A charged glutamate stood among the greasy side chains of one helix, in the middle of the site covered by the starting nanobody. The target was a carrier domain-containing protein from Brevibacillus. Every structure and change in binding described here came from computation, and none was measured in the lab.

Target sequence: MGTTNSADYGLVIKNDLAEIIKSHYGQEVDPASISNDLDIIKQYNLDSIVIMELLVTIEKRFDIQIEDDELSSELVRTIHTVVTYIQSKKR

Starting nanobody: QVQLQESGGGLVQPGGSLRLSCAASGSISSSNLRGWYRQAPGKQREPVAISIRGSITVYAEPVKGRFTISRDNAQNKVYLQMNSLKPEDTAVYYCWLFDVDTLTESWGQGTQVTVSS

The predicted pose of the binder on its target:
């Protein structure tokens, strides 16, 4: 398990998102500048491949399984949505 | 370090077909995503197809019904079968791999596809 089980879930996701954006788009993003309520799909113009990479990264980081029928861009629209989803998978 | 090499690009008439191949070498975990992007001159790179968990595929709307992504896990290859090609499919096609265990991306060098009469 490479992540904490603390309230730091949001920061971990922001760090992963920033690295993915840099790798795919060459854009430098400060993770600390990403608001939890920001529509990250719209803000960074995330494409379907990036969205799927983020989803599977979350699966790995938090040791959860996202069911095939749950794979949706809506899961990652905001950091808040992702954190809420992760918490629901860990109860 | 994973290295990707595309092949199978070329010049084809509208309505024709091409099959792209992407060979992967190096140390690759069994848990990986494979995909194809394309980039036309003067345009942003755009997603074409992604293979998730070997059984789930997602396609960009302009290529649905015409393109098919598939894998050969024994040879570490991924393919893009492109049918009913149109001039707007003209682009450099790049393969992409994401290793889920190491959380690392790999990109191919690209292969040119030109659809012209």
């Amino acid at each position: 398990m490479g992540t904490t089980n603390s309230a730091d879930y949001g920061l971990v996701i922001k760090n992963d998102l920033a690295e993915i954006i840099k790798s795919h788009y060459g854009q430098e993003v400060d993770p600390a500048s990403i608001s939890n309520d920001l529509d990250i799909i719209k803000q960074y113009n995330l494409d379907s491949i990036v969205i799927m990479e983020l989803l599977v990264t979350i699966e790995k980081r938090f040791d959860i399984q996202i069911e095939d029928d749950e794979l949706s861009s809506e899961l990652v629209r905001t950091i808040h949505t992702v954190v809420t989803y992760i918490q629901s998978k860990k109860r | 370090q994973v290295q990707l090499q595309e092949s199978g690009g070329g010049l084809v008439q509208p309505g024709g077909s091409l099959r792209l191949s992407c060979a992967a070498s190096g140390s690759i975990s069994s848990s990986n995503l494979r995909g194809w992007y394309r980039q036309a001159p003067g345009k942003q790179r755009e997603p074409v197809a992604i293979s998730i968990r070997g059984s789930i595929t997602v396609y960009a709307e302009p290529v649905k019904g015409r393109f098919t992504i598939s894998r050969d896990n024994a040879q570490n290859k991924v393919y893009l079968q492109m049918n009913s090609l149109k001039p707007e499919d003209t682009a450099v096609y790049y393969c992409w791999l994401f290793d889920v265990d190491t959380l690392t991306e790999s990109w191919g060098q690209g292969t040119q596809v030109t659809v012209s009469s």

That glutamate was the target's Glu53, flanked by Ile49, Met52 and Val56, with Lys60 and Arg61 farther along and Glu19, Ser23 and His24 on a neighbouring helix. Nanobody numbering is sequential along the chain. Each round was compared with the parent sequence, the best design up to that point.

## Round 1: I52L, V100M

Ile52 in the nanobody's CDR2 rested on the target's Met52, and Val100 in CDR3 on its Val56. With I52L and V100M, predicted affinity fell sharply. The complex could not be modelled with confidence, leaving no contacts to explain why such mild substitutions cost so much.

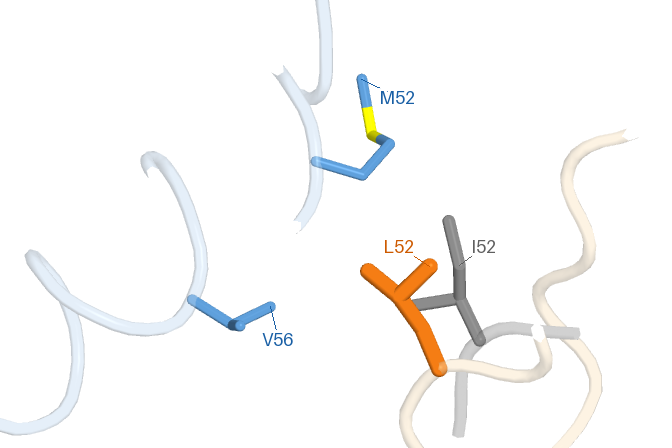
I52L beside the target's Met52 and Val56, with the old side chain gray, the new one orange and target residues blue. Dashes in these pictures mark polar contacts in a single prediction; the text follows the consensus of the predictions, so the two can differ.

## Round 2: F98K, E105R

In CDR3, Phe98 lay against the target's Glu53 and Val56. Glu105 hydrogen-bonded to its Ser23 and touched His24, but sat close to the like charge of Glu53. After F98K and E105R, computed binding went up, and this became the parent sequence.

Both new side chains formed salt bridges with the target's Glu19 and Glu53. Lys98 also hydrogen-bonded to Thr57, Arg105 kept the bond to Ser23, and the nanobody's framework Arg45 reached the target backbone at Lys22 and Ser23. Turning repulsion into attraction probably helped, though neither substitution was tried alone.

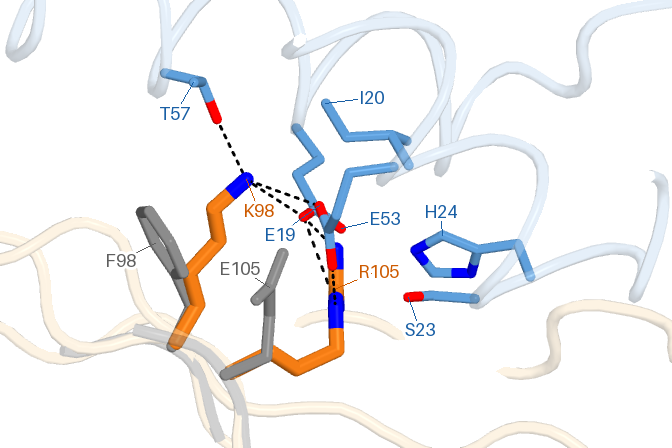
E105R and F98K near the target's Glu19, Ser23, Glu53 and Thr57, with the old binder laid onto the new pose.

## Round 3: V100L, R105T

The nanobody's Val100 now touched the target's Lys60, while Arg105 bridged Glu19 and Glu53. V100L with R105T was computed to be strongly unfavorable. Leu100 added contact with Val56, but Thr105 only grazed Ser23, and the nanobody's Arg45 lost several contacts. Short, neutral threonine could not replace the salt bridges, the likely main cost.

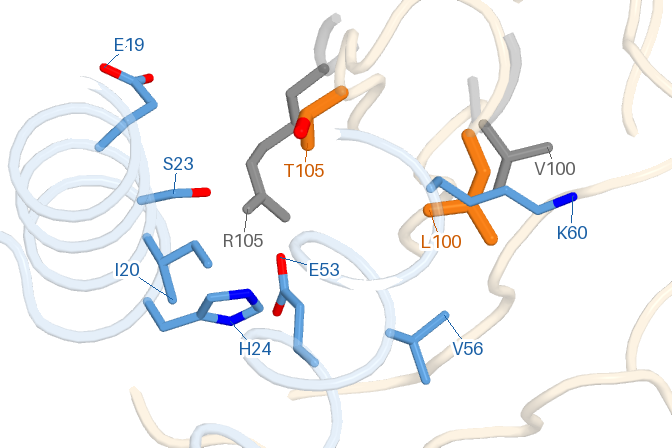
R105T and V100L with the target's Glu19, Ser23, Glu53, Val56 and Lys60.

## Round 4: L33K, K98R

Leu33 in CDR1 leaned on the target's Val56, and Lys98 paired with its Glu19 and Glu53. L33K and K98R were expected to reduce affinity greatly. No reliable pose emerged, so the cause stayed unclear, but more positive charge near this acidic patch was no guarantee of a predicted gain.

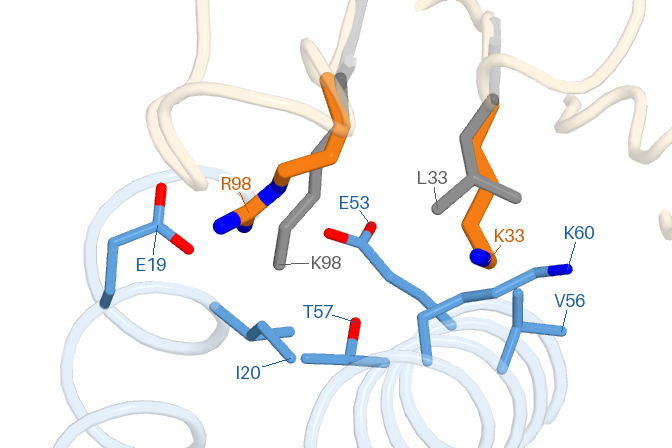
K98R and L33K near the target's Glu19, Glu53 and Val56, with the variant laid onto the earlier design's pose.

## Round 5: I50F, K98R, L103W

The nanobody's Ile50 touched the target's Ile49 and Glu53, Lys98 bound the glutamates and Thr57, and Leu103 met Thr57 and Arg61. I50F, K98R and L103W together sent computed binding far down. Arg98 kept the salt bridges but lost the Thr57 hydrogen bond, Phe50 lost Glu53, and Trp103 added Lys60. The nanobody's Arg45 also shed contacts, so the extra bulk may have shifted the fit.

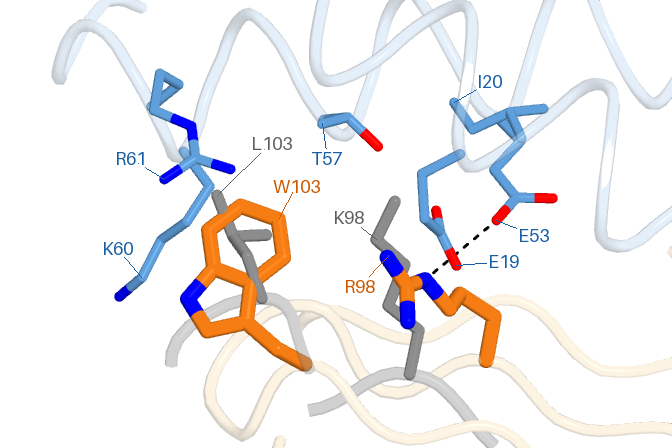
K98R and L103W with the target's Glu19, Glu53, Thr57, Lys60 and Arg61.

## Round 6: V100M, L103F

The nanobody's Val100 sat against the target's Lys60, and Leu103 against its Thr57 and Arg61. Predicted affinity rose with V100M and L103F, and both were carried forward. Met100 spanned Val56 and Lys60, Phe103 covered Thr57, Lys60 and Arg61, and the nanobody's Asp101 regained a salt bridge to Lys60. Lysine and arginine have long hydrocarbon stems, which the larger nonpolar pair probably covered more fully.

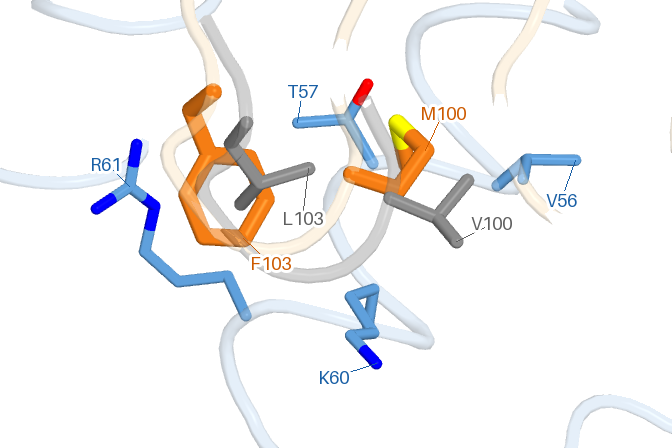
L103F and V100M with the target's Val56, Thr57, Lys60 and Arg61.

## Round 7: I50L, Y59D

In CDR2, Ile50 contacted the target's Ile49 and Glu53, while Tyr59 skimmed its Ser48 and Ile49. I50L and Y59D left predicted affinity essentially unchanged, and the parent sequence stayed. Leu50 kept both contacts and added Met52, while Asp59 remained peripheral. A similar aliphatic residue and a change at the rim were apparently easy to accommodate.

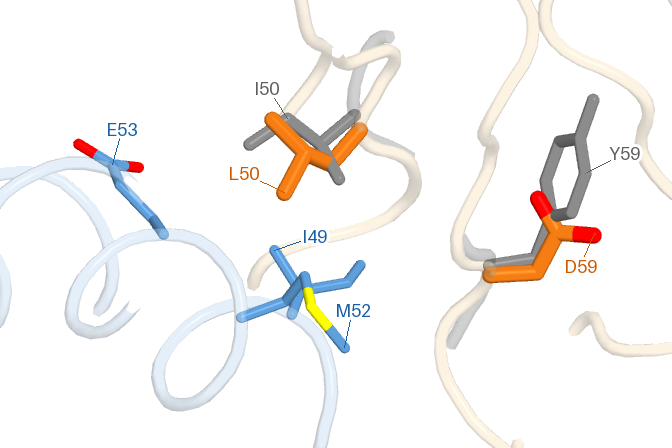
I50L and Y59D with the target's Ile49, Met52 and Glu53.

## Round 8: I50Y, F103R, R105E

The nanobody's Ile50 lay on the target's Ile49 and Glu53, Phe103 on its Thr57, Lys60 and Arg61, and Arg105 joined the glutamates. The combination of I50Y, F103R and R105E was computed to be highly unfavorable. Tyr50 hydrogen-bonded to the target's His24 and Glu53, and Arg103 bridged Asp16 and Glu19. However, Arg103 also approached Arg61, and Glu105 faced Glu53. Repulsion and lost packing plausibly outweighed the new bonds.

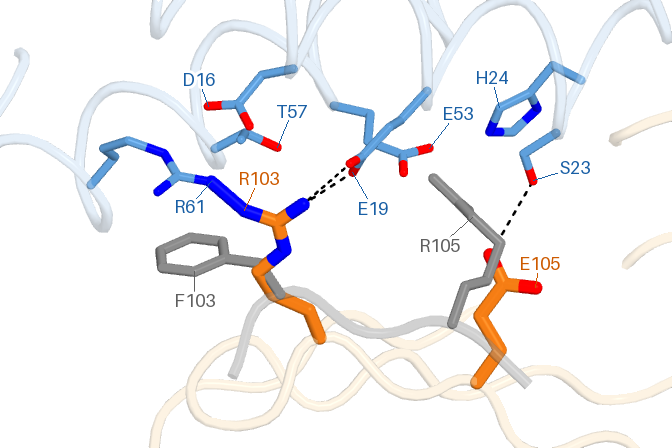
F103R and R105E among the target's Asp16, Glu19, Glu53 and Arg61.

## Round 9: F103M, R105D

The nanobody's Phe103 covered the target's Thr57, Lys60 and Arg61, and Arg105 bound its Glu19, Ser23 and Glu53. Under F103M and R105D, computed binding dropped steeply. Met103 preserved the ring's contacts. Asp105 still hydrogen-bonded to Ser23, but traded the salt bridges for a like charge beside Glu53, making it the likelier cause.

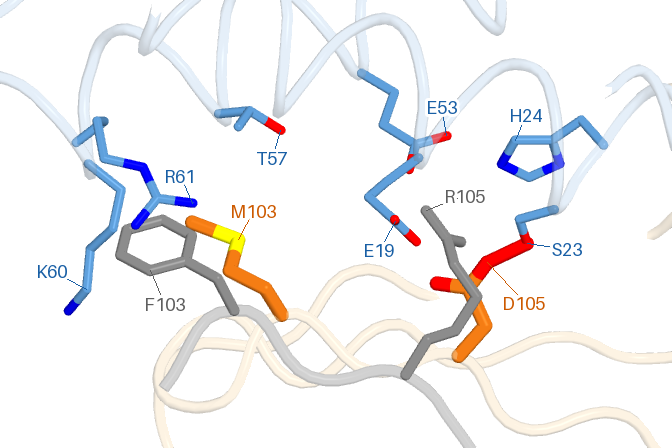
R105D and F103M with the target's Glu19, Ser23, Glu53, Thr57, Lys60 and Arg61.

## Round 10: F103L, R105E

F103L and R105E returned the same two nanobody positions, with those same contacts, to their starting residues. Predicted affinity fell a long way. Leu103 touched only the target's Arg61, and Glu105 bonded to Ser23 while crowding the charge of Glu53. The Ser23 hydrogen bond seemed a poor substitute for complementary charge.

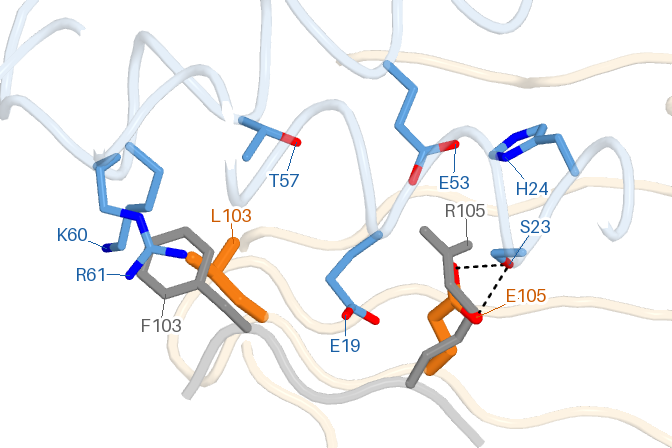
R105E and F103L with the target's Ser23, Glu53 and Arg61.

## Round 11: Y59E, W96S

The nanobody's Tyr59 brushed the target's Ser48 and Ile49, and Trp96 in CDR3 pressed against its His24. Y59E with W96S was expected to reduce affinity severely. Glu59 stayed marginal, while Ser96 made no lasting contact. Since an acid at position 59 had been tolerated in round 7, removing the tryptophan ring from His24 was probably responsible.

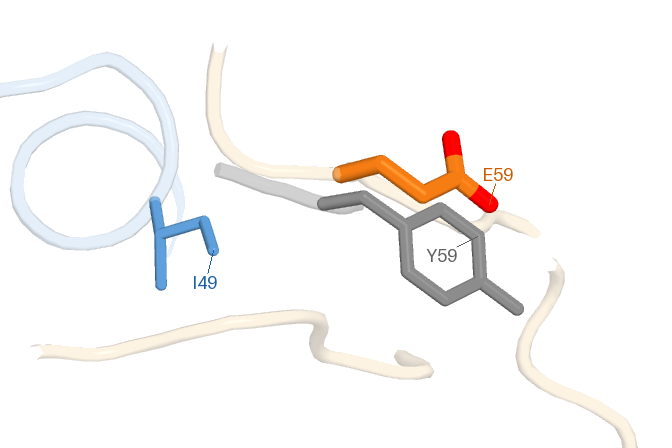
Y59E near the target's Ile49.

## Round 12: V58P, F103V

Val58 in CDR2 touched the target's Ser48, Ile49 and Met52, and Phe103 its Thr57, Lys60 and Arg61. Computed binding went down with V58P and F103V. Pro58 lost Ser48, and Val103 retained only Arg61. Valine was probably too short to span that surface, though proline may also have strained the backbone.

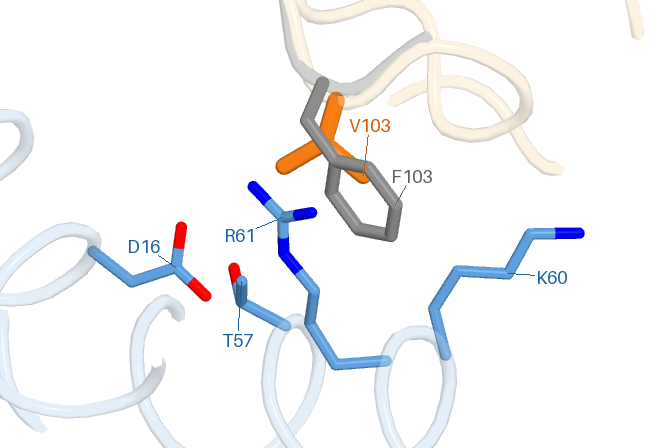
F103V with the target's Thr57, Lys60 and Arg61.

## Round 13: L33I, I52L, R53N

The nanobody's Leu33 now lay against the target's Glu53, Ile52 against its Met52 and Val56, and Arg53 formed a salt bridge with its Glu59. L33I, I52L and R53N were computed to be favorable, giving a new parent sequence. Ile33 kept Glu53, Leu52 kept only Val56, Asn53 had no stable partner, and the nanobody's Met100 gained Thr57.

These contacts did not readily explain the gain. Notably, the parent sequence now held both substitutions from round 1, suggesting that their effect depended on the surrounding residues.

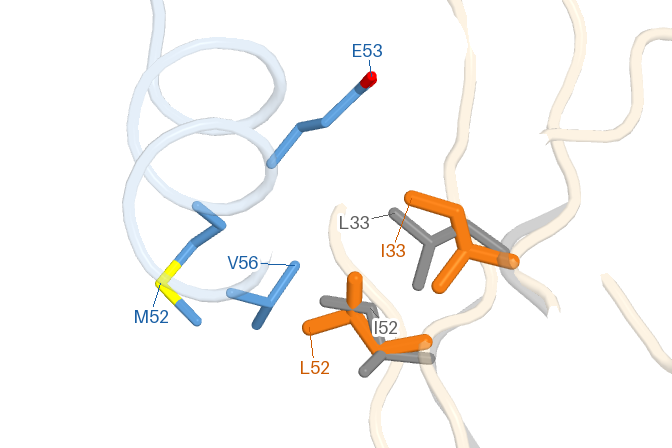
I52L and L33I with the target's Met52, Glu53 and Val56.

## Round 14: Y59H, F103E, R105K

The nanobody's Tyr59 lay at the rim near the target's Ile49, Phe103 covered Thr57, Lys60 and Arg61, and Arg105 bridged the glutamates. Y59H, F103E and R105K brought a large fall in predicted affinity. His59 stayed peripheral, Glu103 exchanged broad packing for a salt bridge to Arg61, and Lys105 scarcely reached Glu53. Arginine's length and forked tip may have mattered alongside its charge.

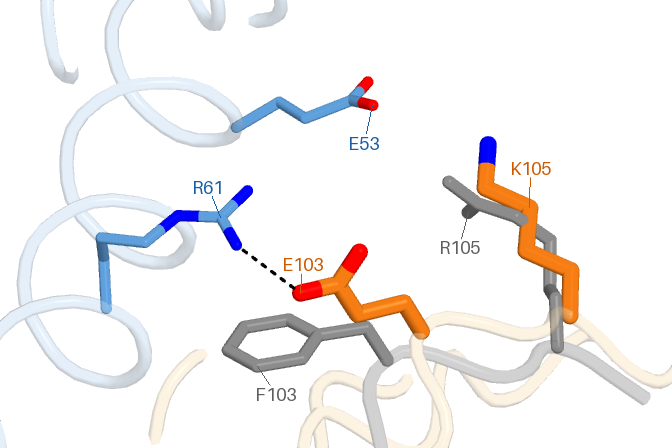
R105K and F103E near the target's Glu53 and Arg61, with the old binder laid onto the new pose.

## Round 15: I33K, K98T

The nanobody's Ile33 touched the target's Glu53, while Lys98 bonded to its Glu53 and Thr57. I33K with K98T was computed to be very unfavorable. Lys33 took over both bonds, Thr98 hardly met Glu53, and the nanobody's Arg105 lost its bridge to Glu19. The position supplying the lysine seemed to matter, even with the same partners.

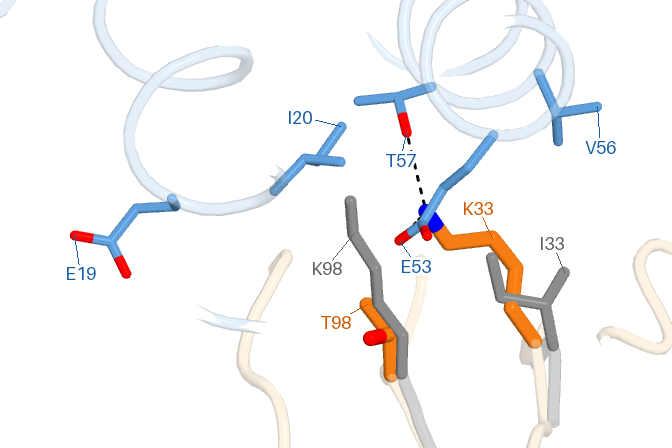
I33K and K98T with the target's Glu19, Glu53 and Thr57.

## Round 16: S31E, L52Y, R105T

Ser31 in CDR1 grazed the target's Lys60, Leu52 rested on its Val56, and Arg105 held the glutamates. With S31E, L52Y and R105T, computed binding went down heavily. Glu31 gained a salt bridge to Lys60, and Tyr52 hydrogen-bonded to the target's Ile49 backbone and packed more widely. Thr105 again only brushed Ser23, and the additions apparently could not offset the missing arginine.

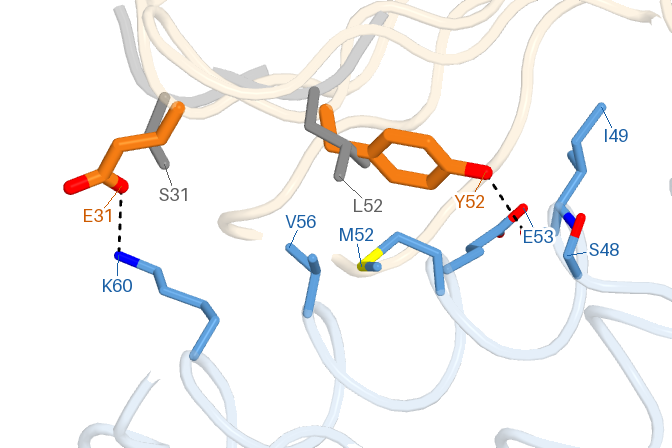
L52Y and S31E with the target's Ile49, Met52, Glu53, Val56 and Lys60.

## Round 17: I50N, V58I, R105H

The nanobody's Ile50 met the target's Ile49 and Glu53, Val58 its Ser48, Ile49 and Met52, and Arg105 the glutamates and Ser23. I50N, V58I and R105H were expected to reduce affinity. Asn50 lost Glu53 and Ile58 lost Ser48. His105 touched Ile20 and Ser23 and hydrogen-bonded to Glu53, perhaps partly making up for the vanished salt bridges.

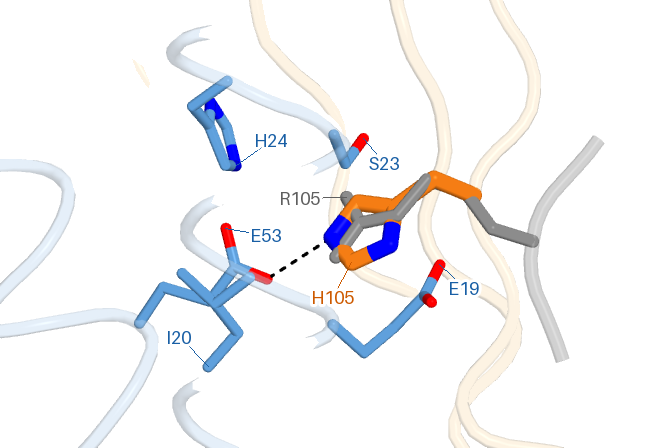
R105H with the target's Glu19, Ile20, Ser23 and Glu53.

## Round 18: M100W, F103E, R105K

The nanobody's Met100 and Phe103 together covered the target's Val56, Thr57, Lys60 and Arg61, with Arg105 on the glutamates. Predicted affinity plunged after M100W, F103E and R105K. No trustworthy pose was available to show why, although the latter two substitutions had also shared in round 14's large loss.

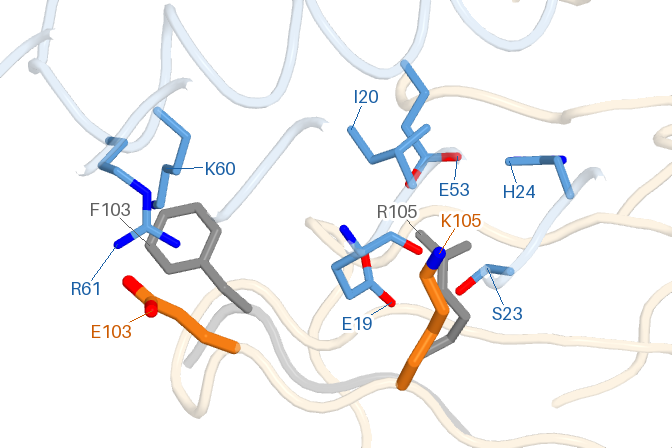
R105K and F103E near the target's Glu19, Glu53, Lys60 and Arg61, with the variant laid onto the earlier design's pose.

## Round 19: I33L, F103M

The nanobody's Ile33 sat on the target's Glu53, and Phe103 on its Thr57, Lys60 and Arg61. Computed binding held about level with I33L and F103M, so the parent sequence was retained. Leu33 added Val56, and Met103 matched the ring's contacts. Methionine seemed an adequate stand-in, strengthening the case against R105D in round 9.

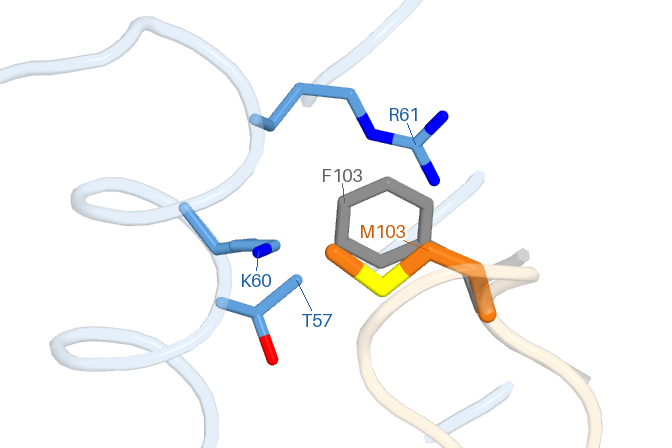
F103M with the target's Thr57, Lys60 and Arg61.

## The design and its target

The best design came from round 13 and carried L33I, I52L, R53N, F98K, V100M, L103F and E105R. Its interface was confidently modelled, and its predicted affinity was far above that of the starting nanobody.

Final sequence: QVQLQESGGGLVQPGGSLRLSCAASGSISSSNIRGWYRQAPGKQREPVAISLNGSITVYAEPVKGRFTISRDNAQNKVYLQMNSLKPEDTAVYYCWLKDMDTFTRSWGQGTQVTVSS

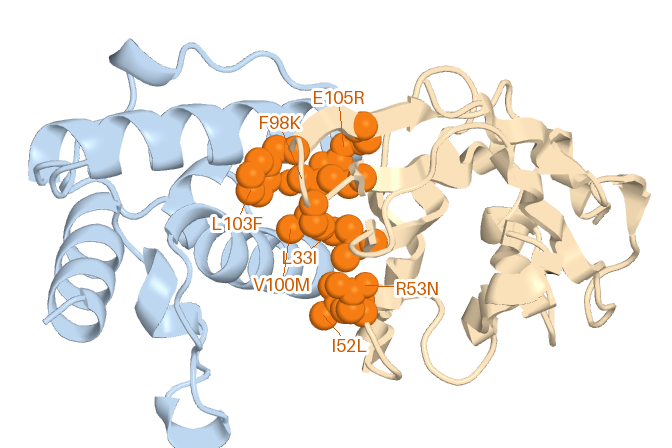
The whole final complex, with the target pale blue, the binder pale orange and side chains that differ from the start as orange spheres.

The predictions favored well-placed positive charge against the target's Glu19 and Glu53, supplied by the nanobody's Arg105 and Lys98. Every variant replacing either lost predicted affinity, though always alongside other substitutions. They also favored long or aromatic nonpolar side chains over the target's Val56, Thr57, Lys60 and Arg61: methionine at nanobody position 100 and phenylalanine or methionine at 103, with Asp101 pairing with Lys60.

Elsewhere, the favored designs kept the nanobody's Trp96 on the target's His24, its Arg45 on the backbone of Lys22 and Ser23, and aliphatic residues at 33, 50, 52 and 58 along the target's helix from Ser48 to Val56. The predictions argued against acids or short side chains at nanobody position 105, small or charged residues at 103, lysine at 33, and giving up the central contacts for new bonds at the edge.